Mutating a minibinder against ribonuclease VapC

The target is ribonuclease VapC from an unclassified Sphingopyxis.

Target sequence: MTTVLDASAILALLLDETGSNIVLDQLADAHLSTVNMSEAIAKLAERGIGTGQVRRQIERLELHIHDFDADQAERAAALRPLTKPFGLSLGDRACLALAQRLGVPVLTSDRRMADAAPAADLQIDTIR

Starting binder: HLTPEERKLALKNIVGKSIRKNPEELKFLVEVLKERHGIEATPDEALKIIAEMSLKEFFSIVIEATRRVEEAKAQ

Modelled complex:
Amino acid sequence: MTTVLDASAILALLLDETGSNIVLDQLADAHLSTVNMSEAIAKLAERGIGTGQVRRQIERLELHIHDFDADQAERAAALRPLTKPFGLSLGDRACLALAQRLGVPVLTSDRRMADAAPAADLQIDTIR
Amino acid sequence: HLTPEERKLALKNIVGKSIRKNPEELKFLVEVLKERHGIEATPDEALKIIAEMSLKEFFSIVIEATRRVEEAKAQ
């Protein structure tokens, strides 16, 4: 099934956290915004792991990686008033904007993102 | 279809195939395996051995090998 992953889903995979098996099940047709890629890299860099090393491993997963272009930026901006009550970041909205463009579900560990599903008119599934 | 463990192995093998195309990374991977686990192995053996490890340890070893490649290039 085609899905969009957020940073938390990628981290669950790389760190073998709860829900990693759900991410693995969807990996063959998974999509990732470069904004969420950046968030995942930054999070692991906080653990002392170099940004280049993390990027290389993410690229080896052979995901469909999408640049965050002007169209995606406009979509993410339009989501802000709809998702603000749920406290979603720009990175969260970039993930949702990609899912809107592709017409596919999101996988995340973030319950606040899942709670925003009706407001965003998206399917958002938690991995744990 | 595949069990969770079979999926993890398939992913580790995909990553391993990519590593095999980079001789310097493979060299450092062998060194990291020896340092952390005391296992002396050929490059092909090392890839098979780490594929049997947890996904967390697999990525930890691969990430360190990549770091050493970048460190060596910076000299």

Every structure and binding outcome here is computed rather than measured.

Problem: Suppose the starting binder, our first template, carries R to L at position 67 and E to N at position 70. Does it become a poorer binder?

Solution: Yes, it is predicted to be poorer, so the template stays. Both original helix 4 residues touch target Q53, E70 through a hydrogen bond. The replacements may serve that polar site badly, but the variant cannot be placed reliably.

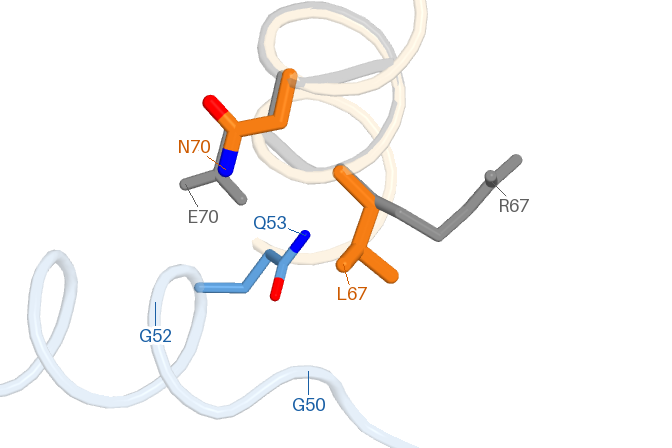
Mutations R67L and E70N overlaid on the template's pose near target Q53, with old side chains gray, new ones orange and target residues blue. Dashes in these pictures mark polar contacts in a single prediction; the description keeps to bonds found in a majority of the models.

Problem: True or false: R to I at position 7 with E to K at position 70 costs some binding.

Solution: True, and the predicted loss is large. Isoleucine cannot reproduce binder R7's salt bridge to target D25, and lysine reverses the charge beside target Q53. Without a trustworthy pose, either remains suspect.

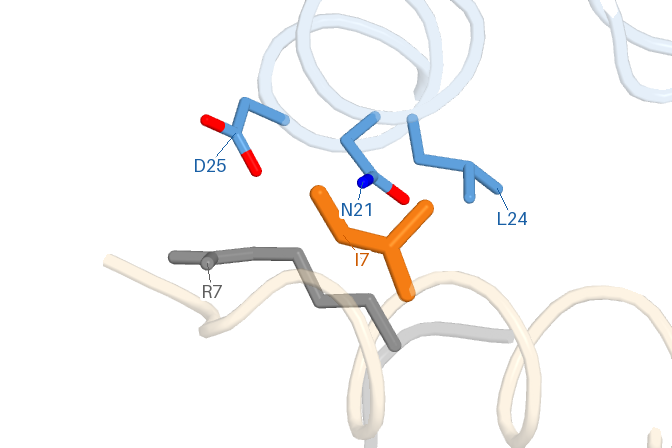
R7I overlaid on the template's pose near target N21, L24 and D25.

Problem: Would you expect K to R at position 56 and V to L at position 62 to destabilise the complex?

Solution: No, the complex is predicted to be stabilised, and this variant becomes the template. Both old residues only graze the target. Binder R56 now hydrogen bonds to the backbone of target L15 and D16, while L62 rests against target R60. Arginine's extra donors and leucine's reach may both help.

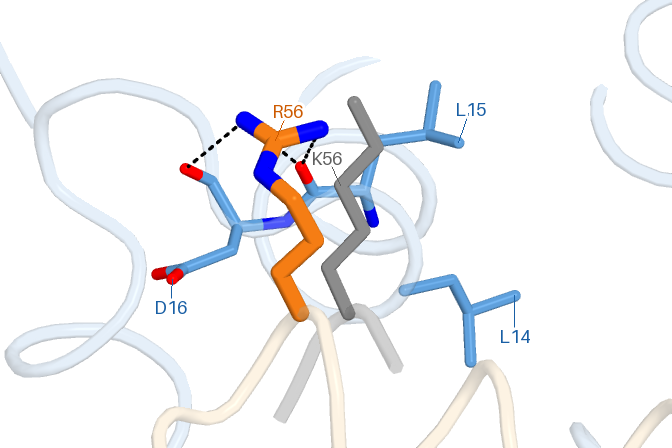
K56R beside target L14, L15 and D16.

Problem: Do S to E at position 18 and R to F at position 56 make a better or a worse binder?

Solution: A worse one, by prediction. Binder position 18 trades its hydrogen bond with target R60 for a salt bridge with target R56. Binder F56 leans on target L15 but loses the hydrogen bonds to L15 and D16, which may outweigh the new bridge.

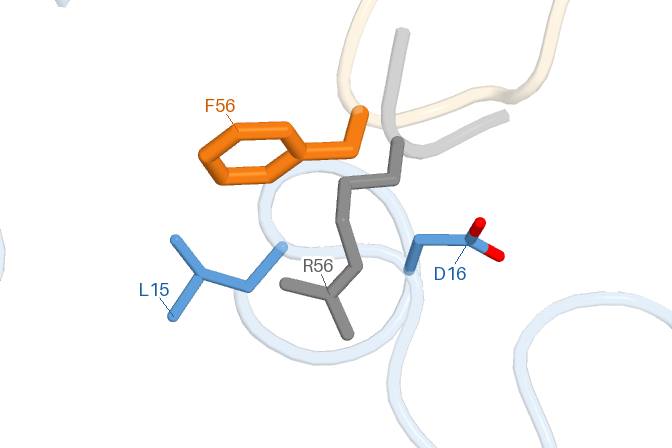
R56F beside target L15 and D16.

Problem: Would one anticipate weaker binding with I to M at position 63 and T to D at position 66?

Solution: No, better binding is predicted, and both mutations join the template. Binder M63 gives up target I49, keeps Q57 and gains a backbone hydrogen bond with Q53. Binder D66 replaces threonine's hydrogen bonds with salt bridges to target R56 and R60, a positive pair that plausibly welcomes an acid.

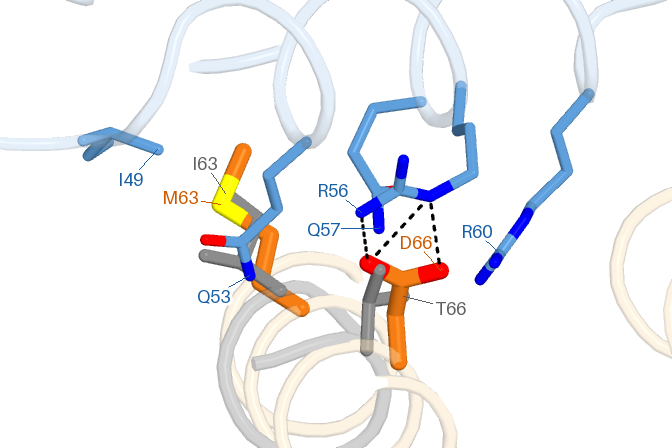
I63M and T66D among target I49, Q53, R56, Q57 and R60.

Problem: Suppose we introduce I to L at position 19, K to A at position 21 and R to K at position 56. Is the binder poorer?

Solution: Yes, the prediction is poorer. Binder positions 19 and 21 have little or no target contact, before or after. Binder K56 loses the hydrogen bond to target L15, and D66 its bridge to target R60. This variant alone cannot assign blame.

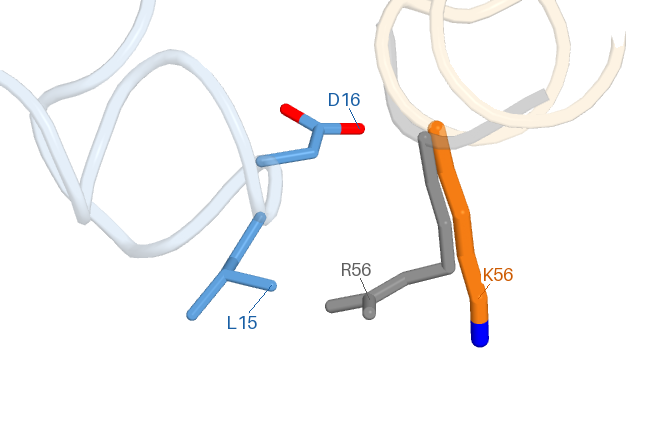
R56K beside target L15 and D16.

Problem: True or false: R to K at position 56 with E to A at position 71 sacrifices binding.

Solution: True, predicted binding falls sharply. Binder K56 still touches target D16, but without arginine's hydrogen bonds. Neither residue at binder position 71 holds a steady contact, so the size of the drop is poorly explained.

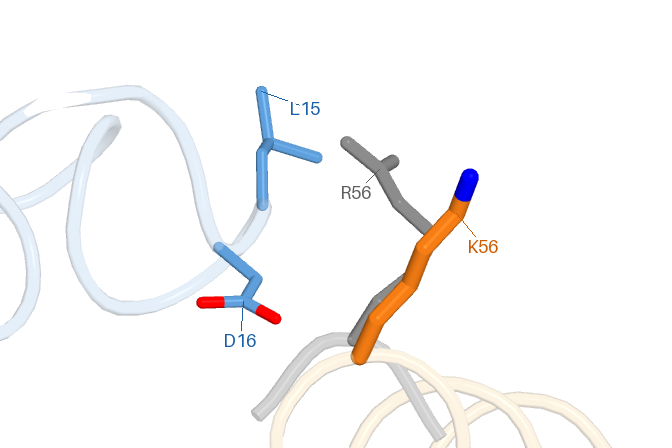
R56K near target L15 and D16.

Problem: Would you expect I to T at position 14 and K to D at position 17 to destabilise the complex?

Solution: Yes, the modelled complex is less stable. Binder I14 lies against target R60 and L61, and K17 forms a salt bridge with target E62. Both replacements lose these contacts, and the pose shifts. Threonine may be too small and polar, while aspartate may repel E62.

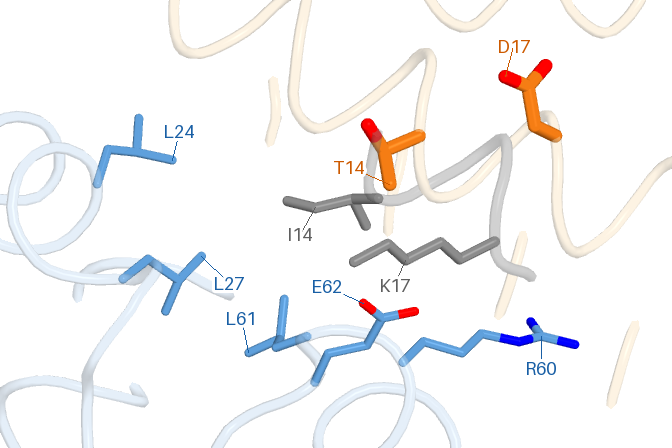
I14T and K17D near target R60, L61 and E62.

Problem: Is the binder better or worse with S to F at position 18, R to E at position 56 and L to V at position 62?

Solution: It is predicted to be worse. Binder F18 touches target R60 and E62 but lacks serine's hydrogen bond. E56 only brushes target D16, possibly repelled by it, and V62 meets target Q57 instead of R60 as the binder shifts.

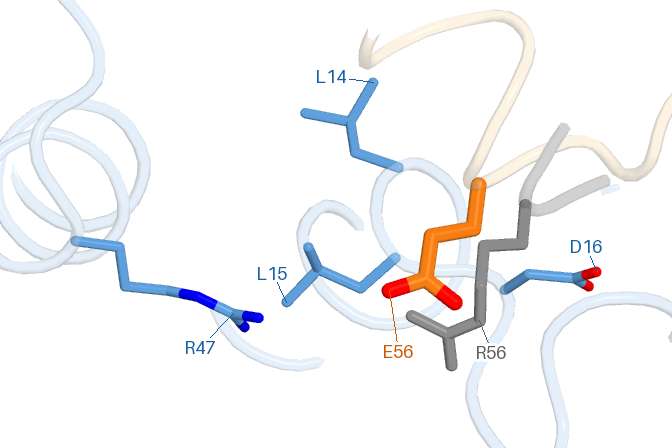
R56E near target L14, L15, D16 and R47.

Problem: Would one anticipate weaker binding from A to N at position 10 and R to N at position 56?

Solution: Yes, weaker binding is predicted. Binder A10 sits against target L24, which the polar N10 hardly meets. Binder N56 keeps target D16 but loses the hydrogen bond to L15, perhaps for lack of reach.

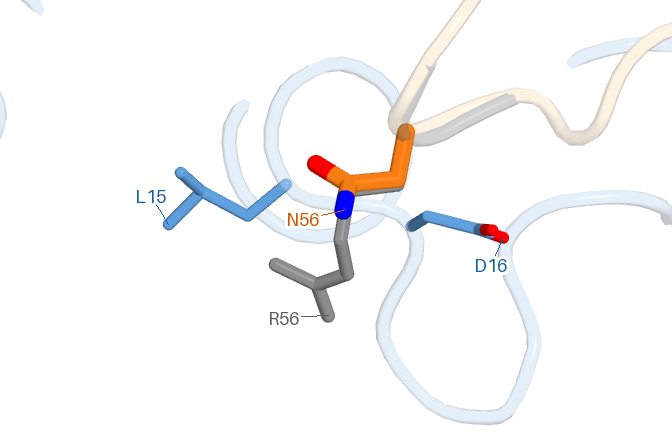
R56N beside target L15 and D16.

Problem: Suppose the template gains K to L at position 17, R to E at position 56 and E to Q at position 70. Does it bind more poorly?

Solution: Yes, far more poorly by prediction. The mutations remove the charges behind two salt bridges, binder K17 to target E62 and binder E70 to target R56, and put an acid near target D16. No dependable pose emerges, so charge mismatch is an inference.

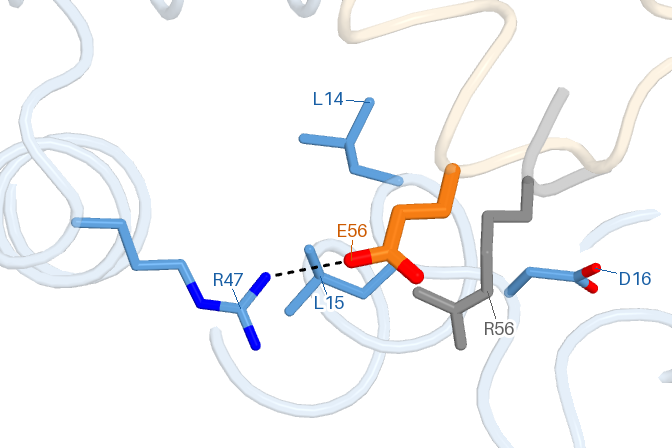
R56E with target L14, L15, D16 and R47.

Problem: True or false: I to L at position 14 with M to D at position 63 costs binding.

Solution: True, a large loss is predicted. Binder I14 normally meets target R60 and L61, and M63 lies against target Q57. Burying aspartate's charge in methionine's place could be costly, though the pose is uncertain and leucine may contribute.

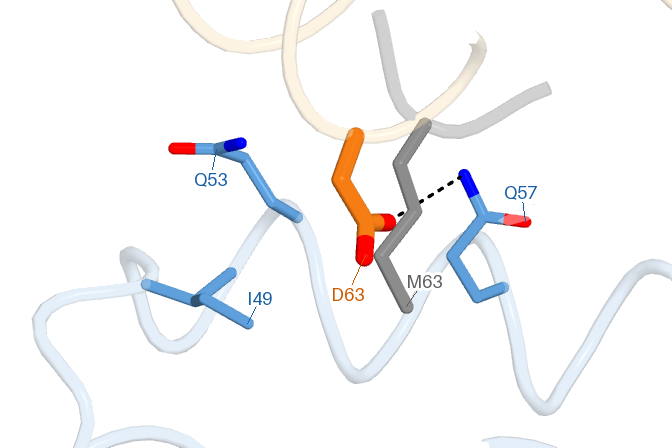
M63D near target I49, Q53 and Q57.

Problem: Would you expect R to E at position 56 and F to W at position 59 to destabilise the complex?

Solution: Yes, severe destabilisation is predicted. Binder W59 retains phenylalanine's contacts with target L13, L14 and L61, adding a hydrogen bond to the L13 backbone. Binder E56 loses the bond to target L15 and brings negative charge close to D16, making repulsion a plausible cause.

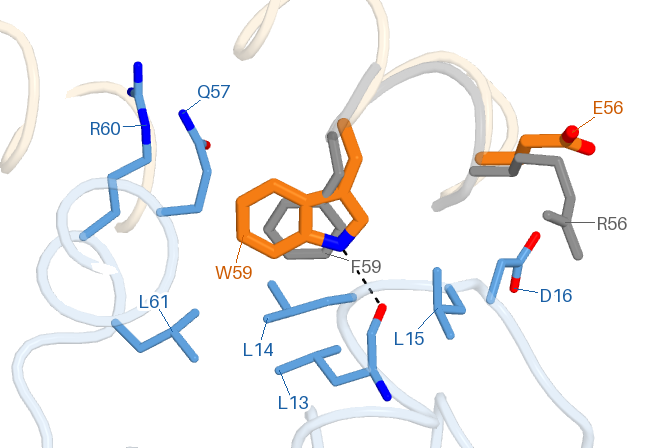
R56E and F59W near target L13, L14, L15, D16 and L61.

Problem: Do K to A at position 21 and R to K at position 56 make a better or a worse binder?

Solution: A better one, by prediction, and it becomes the template. Binder A21 now skims target R60, while K56 touches target D16 without arginine's hydrogen bonds, so these contacts hardly explain the gain. The earlier variant that also carries I to L at position 19 fares worse, which implicates that leucine.

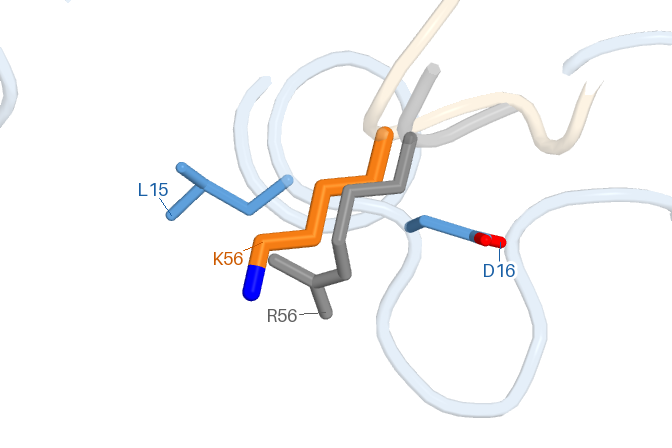
R56K next to target L15 and D16.

Problem: Would one anticipate weaker binding with L to I at position 2 and L to V at position 55?

Solution: Yes, much weaker binding is predicted. In the binder's opening loop, I2 keeps target L24 and D25 and adds N21. Binder V55 keeps target D16 but exchanges S20 for L13. Valine's poorer fit to a helix may matter, since the contact changes look modest.

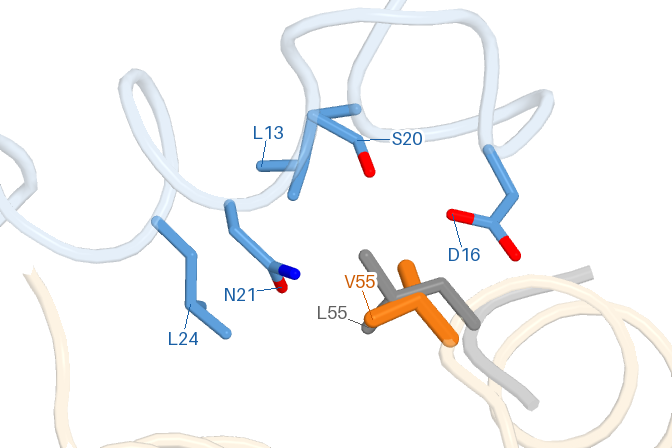
L55V near target L13, D16 and S20.

Problem: Suppose we add A to K at position 10, M to L at position 53 and V to A at position 69. Is the binder poorer?

Solution: No, it is predicted to be better, and all three mutations are kept. Binder K10 retains target L24 and extends to D25, where positive charge may be welcome. Binder positions 53 and 69 have no steady target contact either way, but indirect effects remain possible.

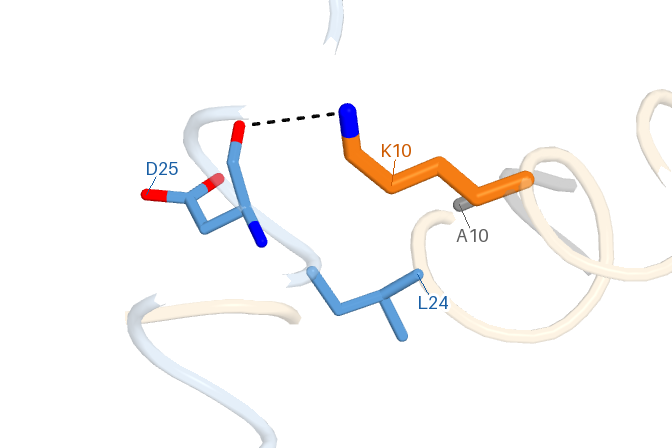
A10K beside target L24 and D25.

That variant is the best overall, with a confidently modelled interface and far better predicted binding than the start.

Final binder: HLTPEERKLKLKNIVGKSIRANPEELKFLVEVLKERHGIEATPDEALKIIAELSLKEFFSILMEADRRAEEAKAQ

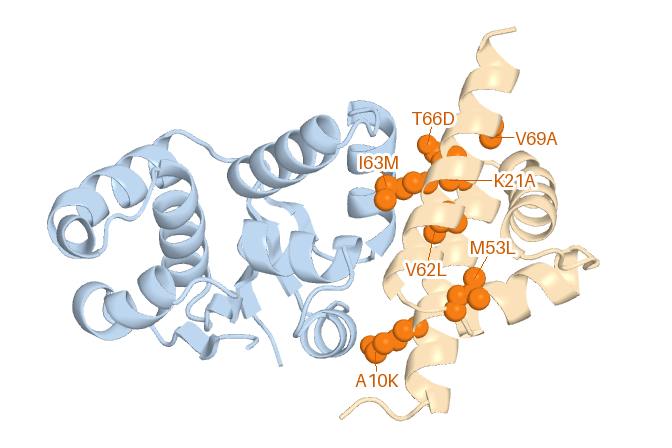
The final complex, with the target pale blue, the binder pale orange and side chains that differ from the start as orange spheres.

The predictions favor a hydrophobic centre bordered by matching charges. Binder F59 covers target L13, L14 and L61, with I14 also on L61. Binder L2, L11 and L55 gather around target L24, and M63 lies against target I49 and Q57. Acids at binder positions 25, 66 and 70 face the target's R56 and R60 pair, with a small serine at position 18 beside R60. Long, positive side chains at binder positions 10, 17 and 56 meet target D25, E62 and D16 respectively, and position 56 can take lysine or arginine, depending on the accompanying mutations.

The predictions disfavor acids at binder positions 17, 56 and 63, replacing E70, and even conservative swaps at positions 2, 14, 19 and 55. Apart from position 19, these warnings come from combined mutations, so each residue's share remains uncertain.